Reading a nanobody interface on a WhiB family regulator

The target was a WhiB family transcriptional regulator from Corynebacterium, possibly just one domain of the protein. The binder was a nanobody of 122 residues, numbered here sequentially along the chain rather than by an antibody scheme.

Target sequence: MSAVMLTEVWQDRAKCLGRPVNDYDLAIGGWKDKRGRAAQLCQGCPVIAECAQDVLEMGVFGLVRAGIWFEGRAPIKQSKHPKTIRLRQLAEGADRG

Starting nanobody: QVQLQESGGGLVQAGGSLRLSCAAAGRTSSIYKVGWFRQAPGKEREFVGTMRWSDGSTYYADSVKGRFIISRDNAKNTVYLQMNSLKPEDTAVYYCAALVPEEPYVFDTIYWGQGTQVTVSS

Modelled complex:
């Protein structure tokens, strides 16, 4: 079969690697400030730009991605939505590494 | 892989009820959440609600809160959407989706069903 290249994938450098998925699900826990909590969870993540780009390409629902809480589906087709604007801003740094 | 198939759609009068099913197959033990979404003609696909696989906890969009109930039959790997007090505005194709994170990663793959039509007549 074609070699699955053991290339370094950006996910292996993510702050959330190995952590429980529940930590990133803000539908549980009764958080008063979900925006602040989402930002805190991903603060300092070295691959936040790559994460944002992945959300723009693949979508998400029900988890924090790139420091943003996505209760429902990411509104990536709504170009003026604040979360979409933020994702695009974050993704602009994808080439800096 | 996870495969999803919705069923139970149909025509119903306003004020009526309908129960949709989402049968999951494949690597169902890997599912973290199941969500229900809907898409009316000319509109973007809209979030309806979710249920976490492990404990059944649910969360709903404001537009359906109090009228729609998500439940699960663990033995059949089937998630239900009980729709009560239906309105013409609920007319849409309803989709289920499964969120499947891949350990050790939190990040997810989303699997979608094919959809089932719900039409609410006045």
């Amino acid at each position: 079969m074609s070699a699955v290249m053991l290339t370094e994938v950006w996910q292996d450098r993510a702050k959330c690697l190995g952590r429980p998925v529940n930590d990133y699900d803000l539908a549980i826990g009764g958080w008063k400030d979900k925006r602040g909590r989402a930002a805190q969870l991903c603060q300092g993540c070295p691959v936040i730009a790559e994460c944002a780009q992945d959300v723009l390409e693949m979508g998400v629902f029900g988890l924090v991605r790139a420091g943003i809480w996505f209760e429902g589906r990411a509104p990536i087709k709504q170009s003026k939505h604040p979360k979409t604007i933020r994702l695009r801003q974050l993704a602009e740094g994808a080439d800096r590494g | 892989q996870v495969q999803l198939q919705e069923s139970g759609g149909g025509l119903v009068q306003a004020g009526g009820s309908l129960r949709l099913s989402c049968a999951a197959a494949g690597r169902t033990s890997s599912i973290y959440k199941v969500g229900w979404f809907r898409q009316a003609p000319g509109k973007e696909r809209e979030f309806v609600g979710t249920m976490r696989w492990s404990d059944g906890s649910t969360y709903y969009a404001d537009s359906v809160k109090g009228r729609f109930i998500i439940s699960r039959d663990n033995a059949k790997n089937t998630v239900y959407l009980q729709m009560n007090s239906l309105k013409p505005e609920d007319t849409a194709v309803y989709y289920c989706a499964a969120l499947v994170p891949e350990e050790p990663y939190v990040f997810d793959t989303i699997y979608w069903g094919q959809g089932t039509q719900v039409t609410v007549s006045s």

The site included a helical segment around target W10, Q11 and D12, the stretch from A14 to I28, and a run of loop and strand from V60 into the seventies. It offered hydrophobic groups such as F61 and L63 alongside charged ones such as D25 and R65. All three CDRs of the nanobody touched it, as did part of the framework.

Every structure and outcome here reflects a computer prediction of the interface, and none was measured in a laboratory. Each design was built on the best one so far, called the template, and compared with it.

Taken on its own, F107L appeared neutral for predicted binding. In CDR3, F107 had rested against target W10, Q11, A14, C16, C51 and R65, whereas leucine reached only Q11. The shrunken footprint did not explain the tie, though it suggested that a smaller hydrophobic side chain could serve here. The starting design remained the template.

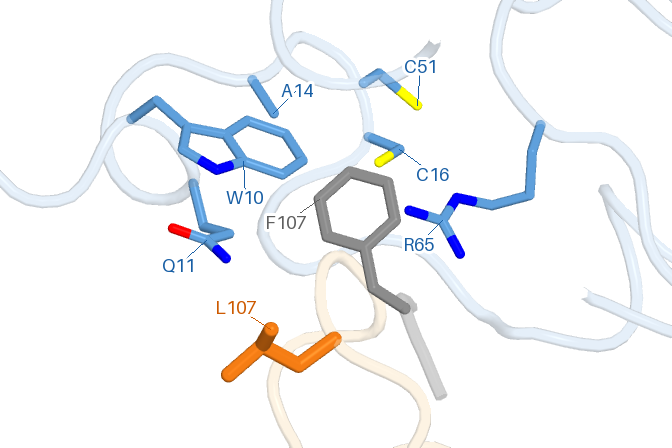
F107L is shown near target W10, Q11, A14, C16, C51 and R65, with the old side chain gray, the new one orange and target residues blue. Throughout, dashed lines are the polar contacts of just the one model drawn; the discussion ignores those that don't recur across predictions.

Against the template, Y32K was predicted to leave the nanobody a far poorer binder. Y32, in CDR1, had lain against target V21, D25 and L63 and formed hydrogen bonds to N22 and D25. With lysine, the complex could not be modelled with confidence. A positive charge near D25 might seem attractive, but a flexible chain probably could not replace a ring that both covered hydrophobic surface and positioned a hydroxyl. The change was dropped.

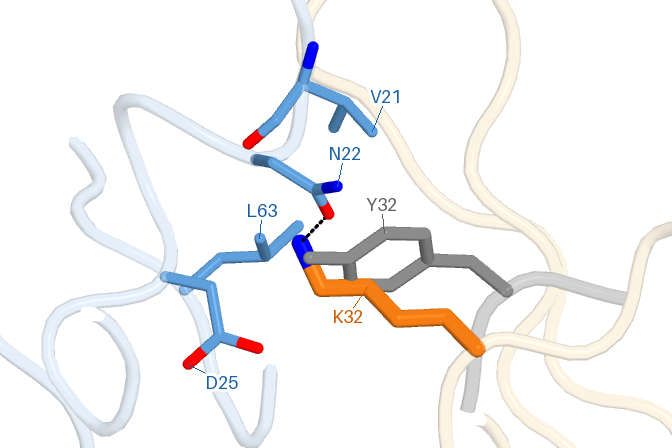
Y32K is shown with target V21, N22, D25 and L63.

The substitution G35R fell far below the template in the prediction. This CDR1 glycine had only grazed target F61, and the arginine variant had no reliable placement. Glycine can matter for the room it leaves, and a long, charged side chain plausibly crowded the space occupied by F61. Glycine stayed.

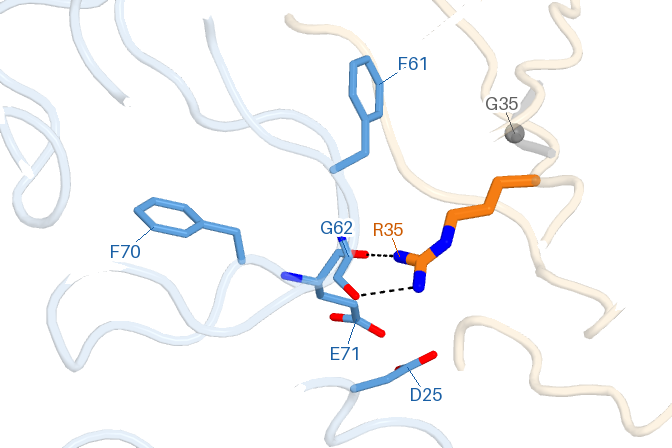
G35R is shown with target D25, F61, G62, F70 and E71.

The G35K/L99I variant was expected to bind much less tightly than the template. G35 had sat at the edge of target F61, while L99 in CDR3 had pressed against both F61 and L63. No trustworthy arrangement emerged for the variant. Lysine may have crowded F61, and the branching of isoleucine close to the backbone may have spoiled the fit, but the two effects could not be separated. Neither change was kept.

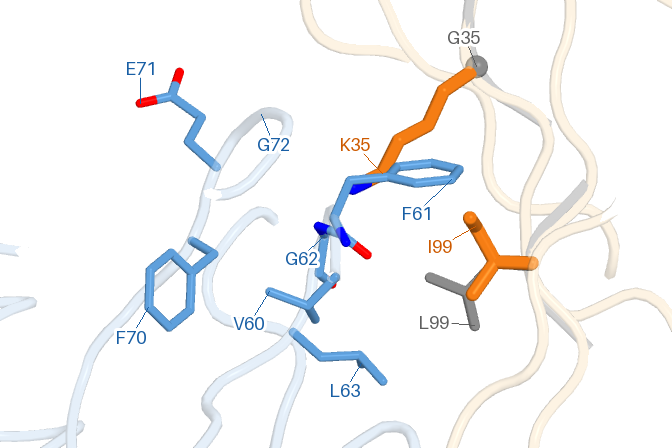
G35K/L99I is overlaid on the template's pose, with target V60, F61, G62, L63, F70, E71 and G72.

The Y32F/I110E mutant looked like a step backward in the prediction, and its position on the target was uncertain. Phenylalanine kept the ring of Y32 but lacked the hydroxyl for hydrogen bonding to target N22 and D25. Glutamate put a charge where I110, in CDR3, had covered target V60 and F61. Either could have been costly, and the template was retained.

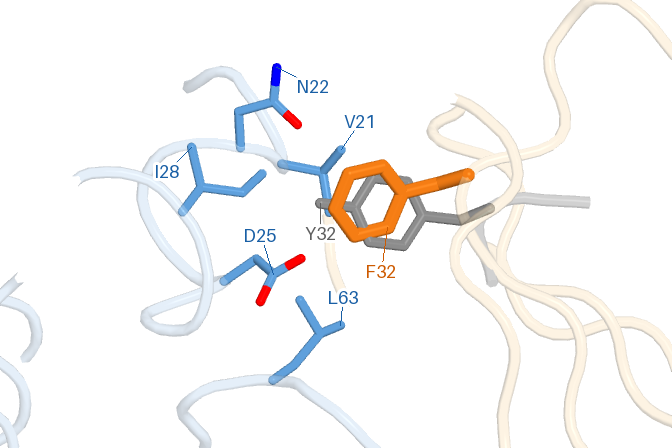
Y32F, one change of the pair, is shown with target V21, N22, D25, I28 and L63.

By itself, K33R appeared to favor binding in the model. K33 in CDR1 had formed a salt bridge with target D25, touched G62 and donated a hydrogen bond to its backbone. Arginine kept the salt bridge and the G62 packing and also reached F61, although the backbone hydrogen bond was not seen. Elsewhere, binder V106 gained target V21, and binder F107 lost C51. The broad, flat guanidinium group probably suited a spot where an acid lay beside an aromatic ring. This design became the template.

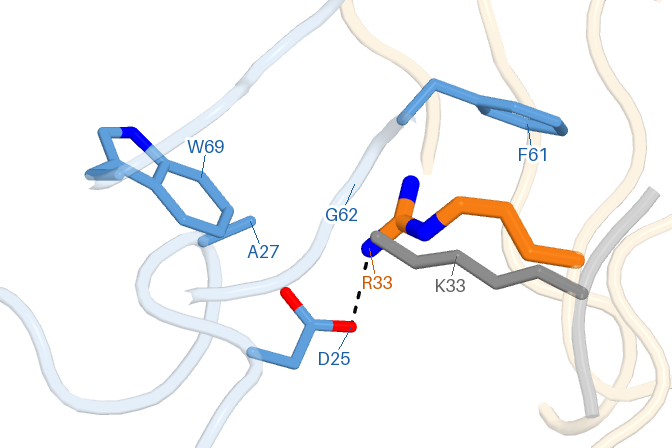
K33R is shown with target D25, A27, F61, G62 and W69.

Compared with that template, R52S was predicted to make a poorer binder. R52 in CDR2 had been supplying a second salt bridge to target D25 while leaning on I28. Serine made no consistent contact, presumably because it was too short to reach either and had no charge to offer. Arginine was retained.

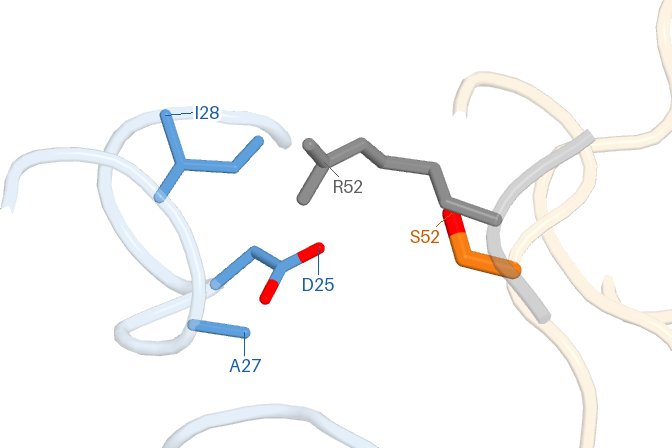
R52S is shown with target D25, A27 and I28.

The substitution F107E underperformed the template by a wide predicted margin. The phenylalanine had nestled among target W10, Q11, A14, C16 and R65, and with glutamate no dependable complex was obtained. Since leucine had been tolerated, the likelier problem was the cost of placing a carboxylate in a largely nonpolar pocket, even with R65 nearby. The change was discarded.

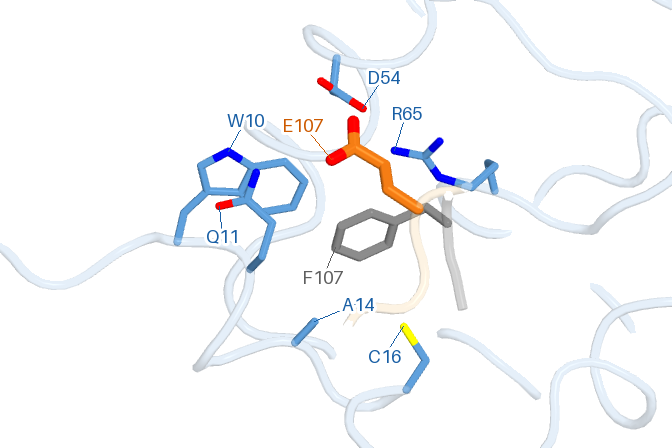
F107E is overlaid on the template's pose, with target W10, Q11, A14, C16, D54 and R65.

Taken alone, the R33A variant was predicted to bind far less tightly than the template. Alanine could supply neither the salt bridge to target D25 nor the reach to cover F61 and G62, and the model found no convincing way to seat the binder. Together with the lysine and arginine results, this pointed to a need for a long, positive side chain. R33 stayed.

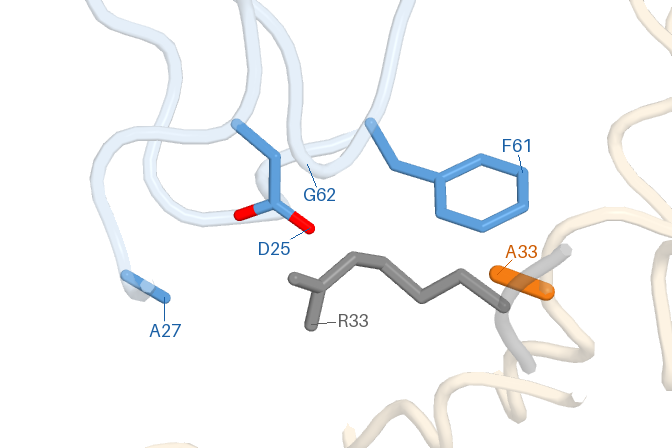
R33A is shown with target D25, A27, F61 and G62.

The L99R mutant looked like a large setback in the computed comparison. Leucine had spanned target F61 and L63, and the arginine variant could not be placed reliably. A charge between two hydrophobic side chains would probably give up its surrounding water for little in return. Leucine was kept.

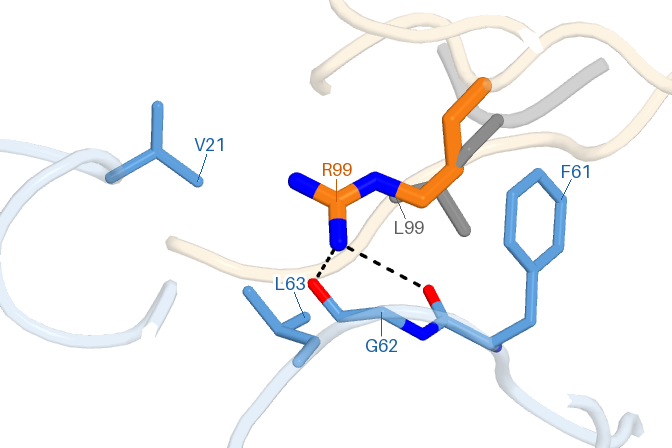
L99R is shown with target V21, F61, G62 and L63.

On its own, T50V appeared to disfavor binding strongly in the prediction. T50 in CDR2 had only brushed target F61 and E71, yet exchanging its hydroxyl for a methyl group left the complex poorly defined. Such faint contacts did not explain so large an effect. The template was unchanged.

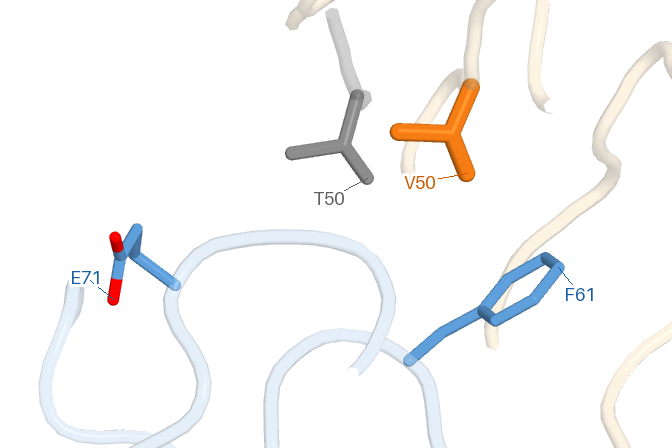
T50V is shown with target F61 and E71.

Against the template, E103R was predicted to yield a better binder. Neither glutamate nor arginine at this CDR3 position held a persistent contact with the target. The gains came in CDR2, where binder Y59 now touched target A27 and formed a hydrogen bond to the backbone of E71. Reversing the charge may have altered the loop's shape or its longer-range electrostatics, but the local contacts gave no explanation. The template now carried K33R/E103R.

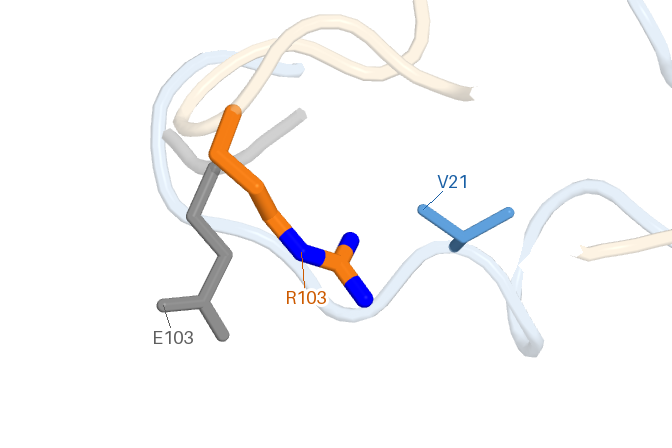
E103R is shown with target V21.

The substitution I110T ranked far beneath the template in the prediction. Isoleucine had covered target G59, V60 and F61, whereas the threonine variant had no credible placement. Threonine kept the branched shape but was smaller and more polar, which suggested that this patch needed hydrophobic bulk. I110 stayed.

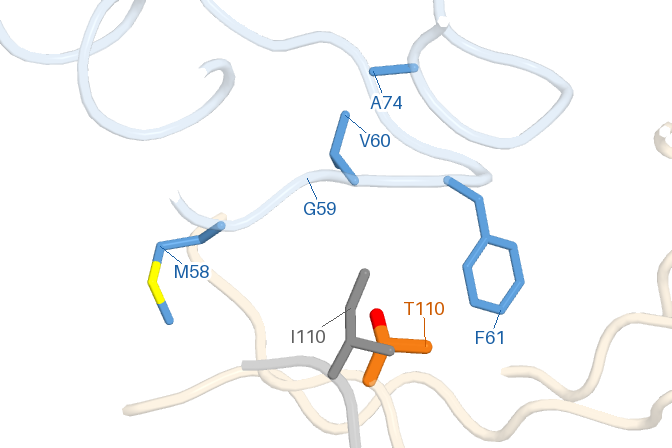
I110T is shown with target M58, G59, V60, F61 and A74.

The Y105G/D108Y variant was expected to bind much more tightly than the template. Both changes lay in CDR3. Y105 had rested on target Q11, D12 and L17, with a hydrogen bond to D12, while glycine instead made a main-chain hydrogen bond with target R19. D108 had formed a salt bridge with target R65. Tyrosine there lay across M58, V60, L63 and R65 and hydrogen bonded to both R65 and the backbone of G59.

Elsewhere, binder R103 gained a hydrogen bond to target Q11, framework E44 gained packing and a hydrogen bond with target S79, and binder P101 lost target V21. Glycine plausibly let the loop settle differently while the new ring covered more hydrophobic surface, although neither change could claim the gain alone. Both were carried into the template.

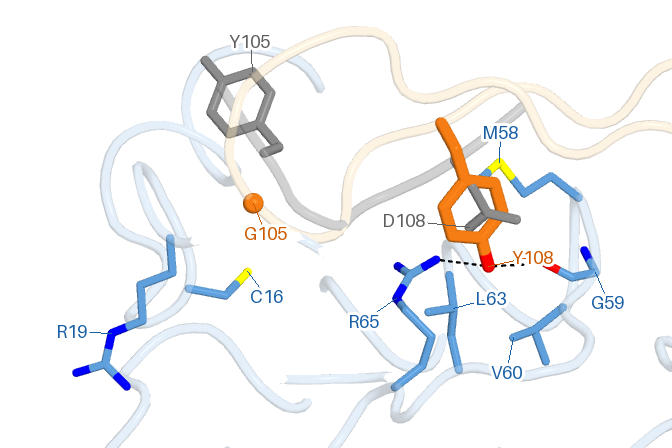
Y105G/D108Y is shown with target C16, R19, M58, G59, V60, L63 and R65.

The G105Y/F107L mutant looked like a step down in predicted binding. The restored tyrosine did not return to its former place. In exchange for glycine's main-chain bond to target R19, it lay against C16, V21, Y24, L63 and R65 and hydrogen bonded to the backbone of V64. Leucine again touched only Q11, where F107 had met W10, Q11, A14, C16 and L17.

Binder P101 and P104 gained some packing, but binder R103 lost its hydrogen bond to target Q11 and its salt bridge with D12, and binder R33 lost a hydrogen bond it had been making to the target G62 backbone. The loop seemed to have rearranged at the expense of these polar links. Leucine had been neutral in an earlier setting, which did not establish that it was harmless here. The pair was rejected.

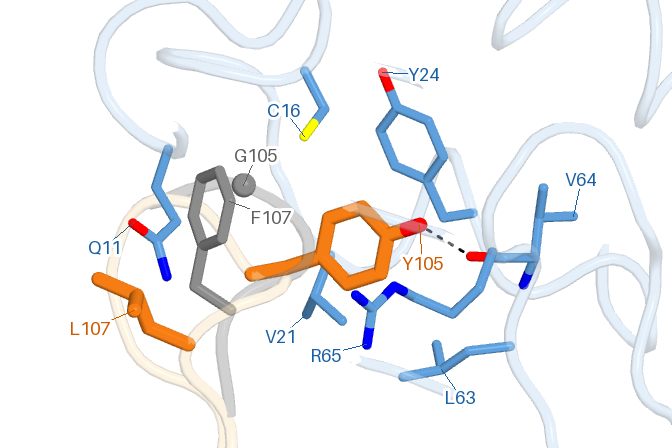
G105Y/F107L is shown with target Q11, C16, V21, Y24, L63, V64 and R65.

Taken together, G35P/T50S appeared to disfavor binding heavily in the model. Both original residues had made only glancing contact with target F61, and the variant could not be positioned with confidence. Proline may have distorted the backbone or filled needed space, while serine removed a methyl group, but the individual contributions were unknown. Neither was adopted.

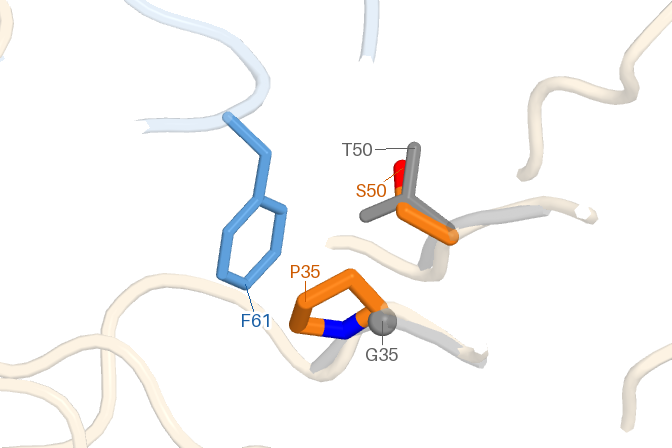
G35P/T50S is overlaid on the template's pose, with target F61.

The best design overall carried K33R/E103R/Y105G/D108Y. It was predicted to be far better than the starting nanobody, and its interface was modelled with confidence.

Final sequence: QVQLQESGGGLVQAGGSLRLSCAAAGRTSSIYRVGWFRQAPGKEREFVGTMRWSDGSTYYADSVKGRFIISRDNAKNTVYLQMNSLKPEDTAVYYCAALVPERPGVFYTIYWGQGTQVTVSS

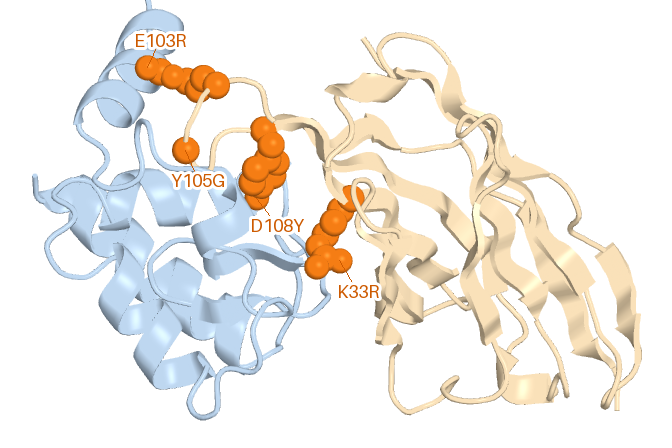
The whole final complex is shown with the target pale blue, the binder pale orange and the side chains that differ from the start as orange spheres.

The predictions favored a binder that enclosed target F61 and the neighboring V60 and L63 in hydrophobic side chains. Binder L99 and I110 served this purpose, with F37 and A97 also meeting F61. Around target D25, the preferred residues were tyrosine at binder position 32 and arginines at 33 and 52, combining hydrogen bonding or positive charge with packing.

In CDR3, the predictions favored glycine at 105 together with tyrosine at 108, and a hydrophobic residue at 107, with phenylalanine the safer choice. Arginine was preferred to glutamate at 103, where it ultimately reached target Q11 and D12. The changes to avoid were a charge at binder 99 or 107, a polar residue at 110, lysine at 32, and short side chains at 33 or 52. Binder G35 and T50 were best left alone despite their faint contacts, since every design that altered either was predicted to fare much worse.